Target, 4-hydroxy-4-methyl-2-oxoglutarate aldolase: MSEQINTADLYDERGEELESIAVQFHNLGGQTHFSGPVRTIRCFEDNALVKTVLNTPGEGAVLVIDGQASLRTALMGDLIAASAVANGWSGVVINGAVRDREAIARLPLGVKALGSNPKKSAKTGVGEVDVELVIDRVRIQPGVMIFCDPDGILIER

Starting minibinder, 69 residues: QEKGTERQLLALLYIAFKYLANDGVELTLEFGEEVAKEVFRKYGWDPEEDEELFSEYIRYLDEFFGRKR

This is the structural model for those sequences.
Amino acid sequence: MSEQINTADLYDERGEELESIAVQFHNLGGQTHFSGPVRTIRCFEDNALVKTVLNTPGEGAVLVIDGQASLRTALMGDLIAASAVANGWSGVVINGAVRDREAIARLPLGVKALGSNPKKSAKTGVGEVDVELVIDRVRIQPGVMIFCDPDGILIER
Amino acid sequence: QEKGTERQLLALLYIAFKYLANDGVELTLEFGEEVAKEVFRKYGWDPEEDEELFSEYIRYLDEFFGRKR
Repeated sequence: MSEQINTADLYDERGEELESIAVQFHNLGGQTHFSGPVRTIRCFEDNALVKTVLNTPGEGAVLVIDGQASLRTALMGDLIAASAVANGWSGVVINGAVRDREAIARLPLGVKALGSNPKKSAKTGVGEVDVELVIDRVRIQPGVMIFCDPDGILIER
Repeated sequence: QEKGTERQLLALLYIAFKYLANDGVELTLEFGEEVAKEVFRKYGWDPEEDEELFSEYIRYLDEFFGRKR
């Protein structure tokens, strides 16, 4: 509790080193404060890579998924979210949709997403892992630190 | 096997229960407890020595899956 990340305080201390991502995500997970080294996926309405990556050891990482803001299919449901917890991921930031919101809210995982849709994504495997993303004009490199709380997202430049 | 964290244990219990429910298996109170004990032991936890955690996680799973005591 006293060791939780507070992004407003972090920005006051380290703002010169951090970018703010202004996208207004919903906080859907059981943990509202989460941080870690970034891993990335870029995909479009296909969650095969999301499932694969979250089933590997996370070691406290935060997976940032650029689903290109599509709300038409969900990239993560309760089983993938539970796998992320089981594999030691701190959280997931999804420029896209999830499903199973009630279950996800009870899992001890940080989750930011644009919204939800009960329709699941395809699993053809199209996409890219650990590539640079650009979300809200912010460049997101794998390996930098990301910090998330109810106020928003700060990420190392 | 190396003992996991409490977070990992809860998630693994959830996954086990969810797969059984998806397969149409009836998770009675007694069967659910046997499944949970098996998962505890598989991942390095002792349901009798870690009784408070076991009871907490059984209550948590009951809420997910709508079971009554």

The site comprised a target helix running from Asp78 to Asn87, a second helical patch at Ala103 and Arg106, and loop residues including Gly88, Leu107 and Pro108. The binder faced it with helices 1 and 3. Every structure here, and every gain, loss or tie, was computed rather than measured.

The first candidate, E63D, shortened a helix 3 glutamate that only grazed target Arg106. The replacement was predicted to be binding-neutral. Asp63 formed a salt bridge with Arg106, but this brought no evident benefit, and the starting design remained the incumbent.

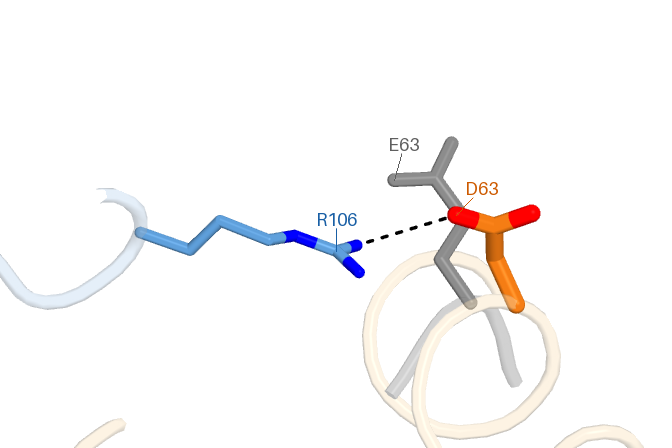
E63D beside target Arg106, with the old side chain gray, the new one orange and the target residue blue. In every panel, a dashed line is a polar contact in that particular model; the text counts only contacts that most of the models share.

A11G removed a helix 1 methyl group that rested against target Ala82, Val85 and Ala86. Predicted binding was higher, and the candidate became the incumbent. Gly11 scarcely reached those residues, but binder Gln8 now met target Gly88, and binder Tyr14 and Phe64 met target Leu107. Losing the methyl may have let the binder settle closer.

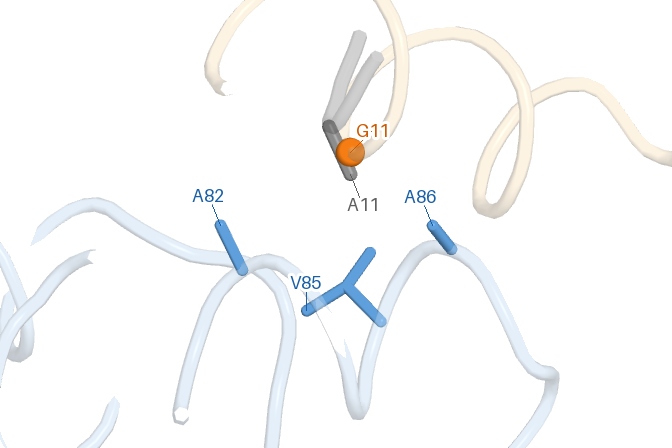
A11G with target Ala82, Val85 and Ala86.

F64S replaced a helix 3 ring that lay against target Ala103, Arg106 and Leu107. In the model it seemed to help binding greatly, and it was carried forward. Ser64 hydrogen-bonded to Arg106, as did the backbone of binder Tyr60, while binder Lys18 gained packing against target Asp78. A small polar side chain probably suited the arginine better and left room for neighboring contacts.

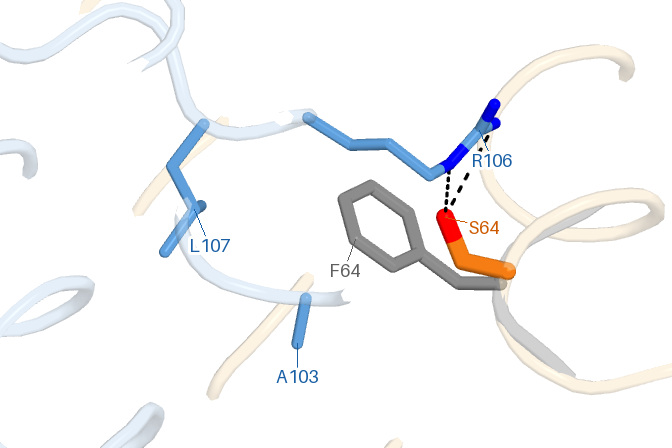
F64S with target Ala103, Arg106 and Leu107.

I15W enlarged a helix 1 residue seated on target Leu79, Ala82 and Ser83. Computed binding trailed that of the incumbent by a wide margin. Trp15 touched the same residues, but binder Tyr19 lost contact with Leu79, suggesting that the bulky indole disturbed the fit of the helix. Ile15 stayed.

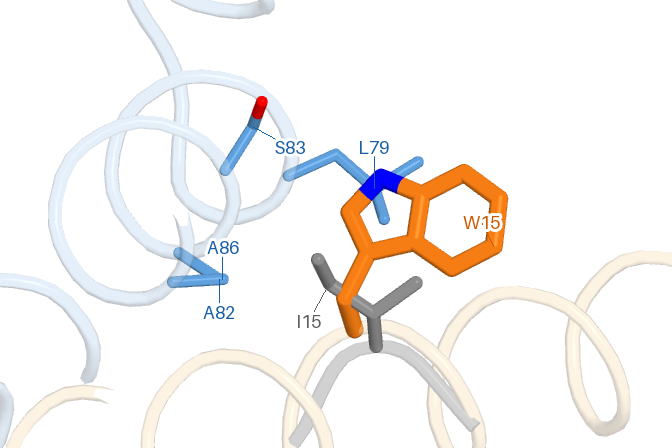
I15W with target Leu79, Ala82, Ser83 and Ala86.

Next came L12F+N22Y+Y60F+E63K. On helix 1, Leu12 touched target Ala86 and Asn22 brushed target Leu79. On helix 3, Tyr60 hydrogen-bonded to target Arg106, and Glu63 by now formed a salt bridge with it. The prediction was that with these replacements the binder would bind worse, so none was kept. Phe12 still met Ala86, Tyr22 had no lasting contact, and binder Lys18 lost its packing against target Asp78. Phe60 lay against Arg106 without hydrogen bonds, and Lys63 hardly reached it. Lost polar contacts around the arginine were a plausible cause, though no replacement was isolated.

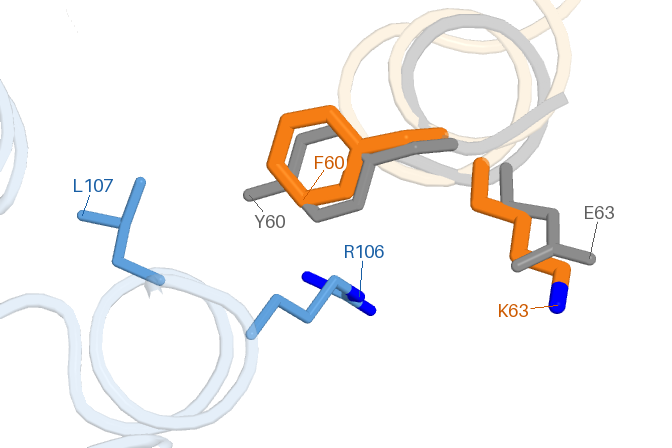
Y60F and E63K with target Arg106 and Leu107.

Y60E changed only the binder tyrosine, which both lay against target Arg106 and hydrogen-bonded with it. If this replacement were made, the model indicated, binding would be severely compromised. Glu60 made only glancing contact with Arg106. An opposite charge apparently could not substitute for the ring's surface and the hydroxyl's reach, and Tyr60 was retained.

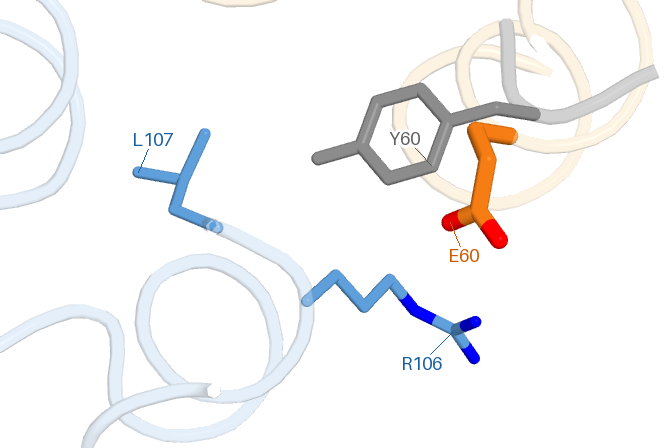
Y60E with target Arg106 and Leu107.

S64W replaced the helix 3 serine that hydrogen-bonded to target Arg106. It was a large predicted loss for binding, and Ser64 stayed. Trp64 leaned on target Ala103 and Arg106, but the hydrogen bonds from the serine and the binder's Tyr60 backbone disappeared. So did the packing of binder Ile15 against target Leu79 and of binder Lys18 against target Asp78. Like phenylalanine before it, tryptophan seemed too large to let the binder seat well.

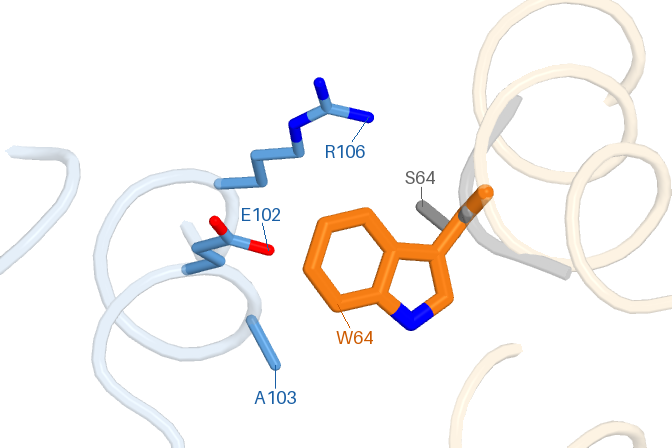
S64W with target Glu102, Ala103 and Arg106.

R7E+Q8F+I15H+K18A ran along helix 1. Arg7 and Gln8 hydrogen-bonded to the target backbone at Pro108 and Ala86 respectively, Ile15 covered target Leu79, Ala82 and Ser83, and Lys18 formed a salt bridge with target Asp78. For this candidate, computed binding was much lower, and the incumbent stood. The binder could not be placed reliably, so its new contacts were unknown. Removing polar anchors and hydrophobic packing together may have been too disruptive.

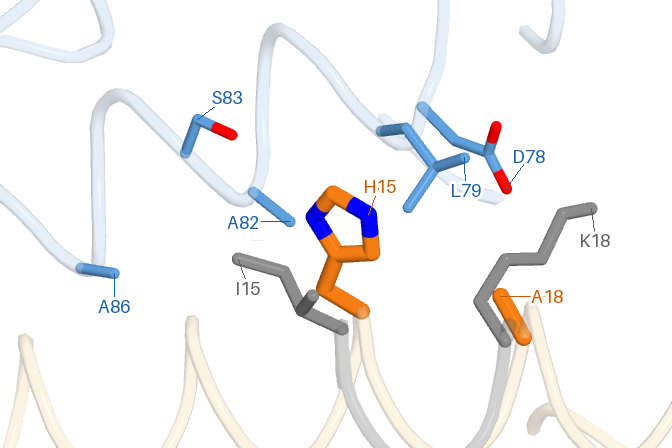
I15H and K18A laid onto the incumbent's pose, with target Asp78, Leu79, Ala82, Ser83 and Ala86.

R7M+Q8F+Y60T+S64D altered both contact helices, where Arg7 and Gln8 held the target backbone and Tyr60 and Ser64 held target Arg106. The set seemed to hurt modelled binding badly and was dropped. No trustworthy binding geometry emerged. Hydrogen bonds were probably lost on both helices, but the damage could not be assigned to one position.

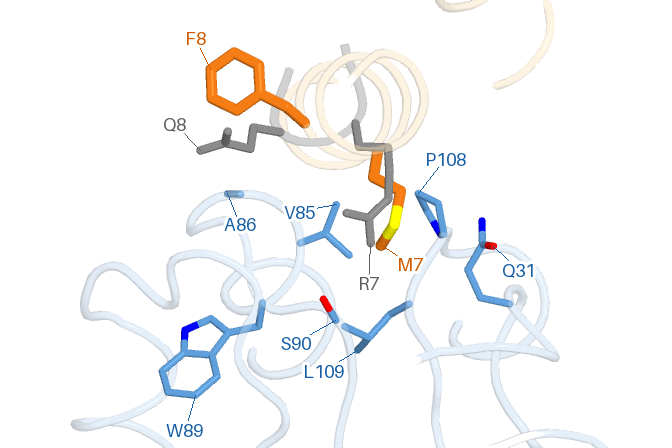
R7M and Q8F laid onto the incumbent's pose, with target residues including Val85, Ala86, Trp89 and Pro108.

L12R put a charge on helix 1 where leucine had rested against target Ala86. Predicted binding surpassed that of the incumbent, and Arg12 was carried forward. The arginine only skimmed Ala86, so the contacts did not explain the gain. A polar residue may simply have suited a partly exposed position.

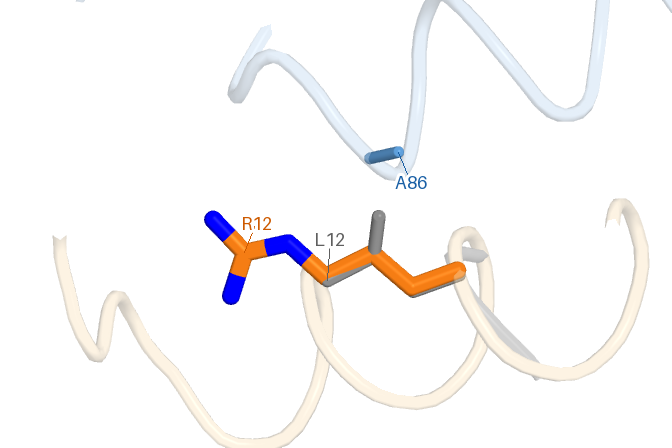
L12R with target Ala86.

S55R changed a helix 3 serine with no persistent target contact. With this replacement, the binder was expected to bind about equally well. Arg55 also stayed clear of the target, consistent with a position outside the interface, and the incumbent was unchanged.

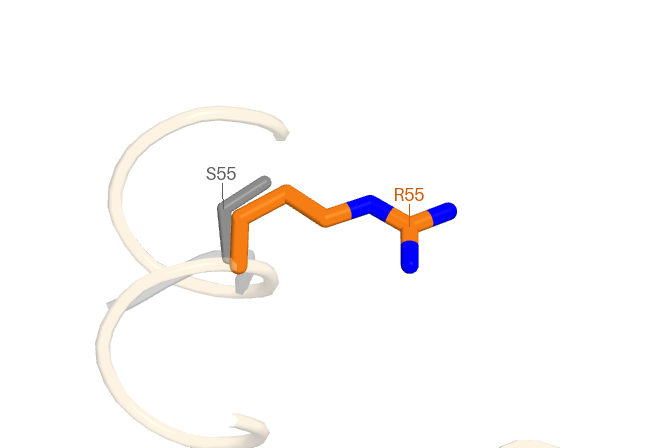
S55R, with no target residue near enough to draw.

In R7V+Y19H+E33I+R67L, the helix 1 positions lay at the interface: Arg7 touched target Pro108 and hydrogen-bonded to the target backbone there and at Trp89, while Tyr19 met target Leu79. Binder Glu33 in helix 2 and Arg67 in a loop had no stable partner on the target. Were the set made, binding would probably be improved, according to the model, and it became the incumbent. Val7 kept the Pro108 packing without the hydrogen bonds, His19 still met Leu79, and Ile33 and Leu67 stayed off the target. These contacts offered no clear reason for the gain, which belonged to the set as a whole.

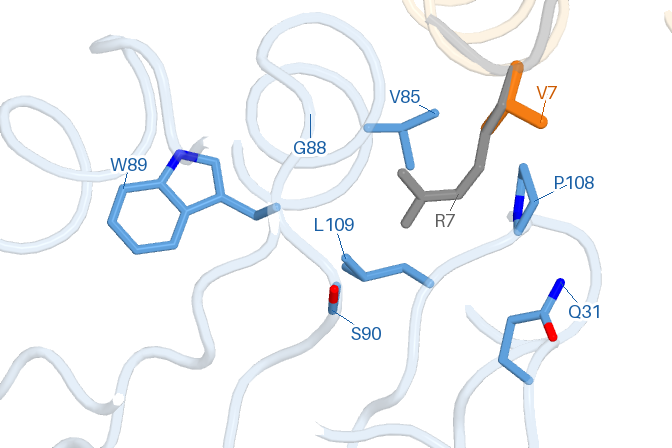
R7V with target residues including Val85, Gly88, Trp89 and Pro108.

V7I added a carbon to the binder side chain resting on target Pro108. It was computed to be binding-neutral. Ile7 made the same contact, suggesting that either branched residue covered the proline ring adequately. Val7 stayed.

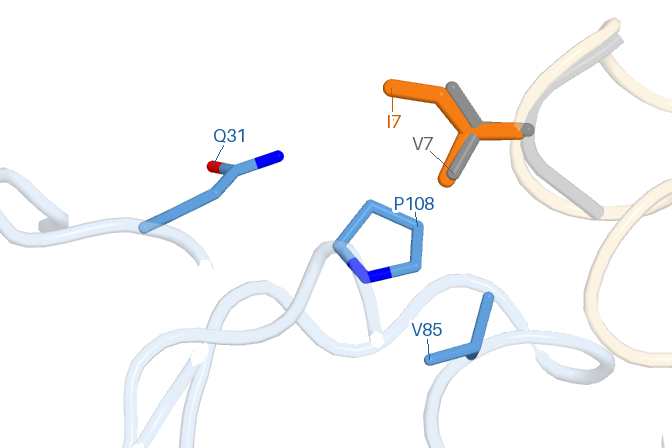
V7I with target Gln31, Val85 and Pro108.

G32A added a methyl group at a helix 2 position that did not engage the target. Predicted binding held steady. Ala32 made no lasting contact either, which probably explained the tie, and it was not kept.

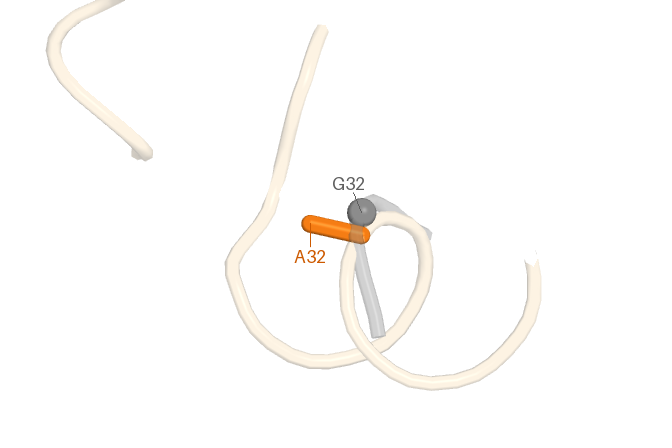
G32A, with no target residue close enough to show.

E2K+V7R+H19R+S55R replaced binder Val7, on target Pro108, and binder His19, on target Leu79, along with loop residue Glu2 and helix 3 residue Ser55, both off the interface. The set seemed binding-neutral in the model, and the incumbent stood. Arg7 regained its hydrogen bonds to the target backbone at Trp89 and Pro108, and binder Arg12 settled against target Ala86. Arg19 lost Leu79, while Lys2 and Arg55 found no regular partner. Gains and losses may have cancelled, or each may have mattered little.

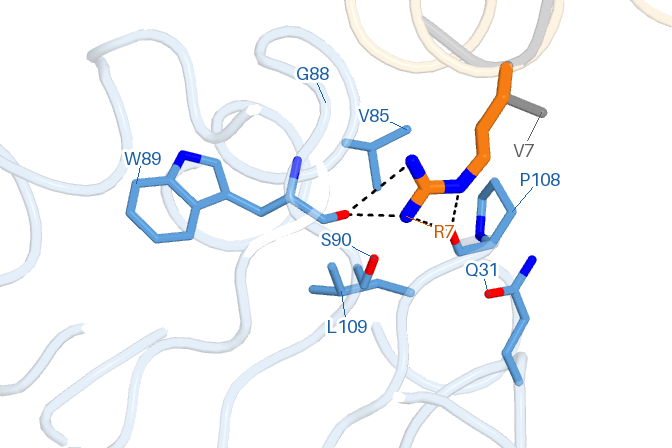
V7R with target residues including Val85, Gly88, Trp89 and Pro108.

E48D shortened an acidic binder loop residue that had no sustained target contact. Computed binding resembled that of the incumbent. Asp48 kept the charge and likewise stayed off the target, so it presumably changed little. Glu48 was retained.

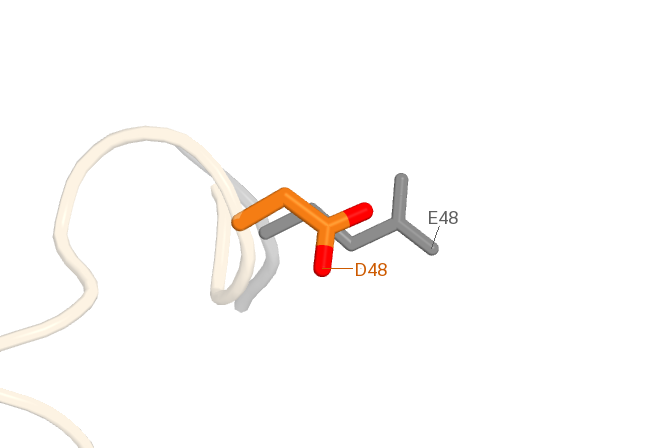
E48D, with no target residue within drawing distance.

The best design carried R7V+A11G+L12R+Y19H+E33I+F64S+R67L and was predicted to bind far better than the start, with a confidently modelled interface.

Its sequence: QEKGTEVQLLGRLYIAFKHLANDGVELTLEFGIEVAKEVFRKYGWDPEEDEELFSEYIRYLDESFGLKR

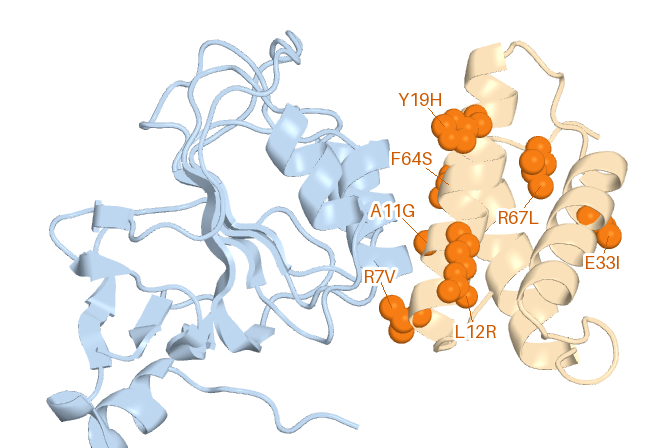
The final complex, with the target pale blue, the binder pale orange and side chains that differ from the start as orange spheres.

On helix 1, the predictions favored a close fit to the target helix: glycine over alanine at binder position 11, and isoleucine over tryptophan at 15, against target Leu79, Ala82 and Ser83. Binder Tyr14 and Lys18 engaged target Asp78, binder Gln8 held the backbone of target Ala86, and binder Leu10 covered target Pro108, though none of these was varied alone. Position 7 accepted valine or isoleucine against Pro108, and position 12 did better with arginine than leucine.

On helix 3, the predictions favored surrounding target Arg106 with a tyrosine at 60 and a small hydrogen-bonding serine at 64. An acid at 63 added a salt bridge of uncertain value. The choices to avoid were large aromatics at 15 or 64, glutamate at 60, and removing several polar contacts at once. Single replacements away from the interface left predicted binding about the same.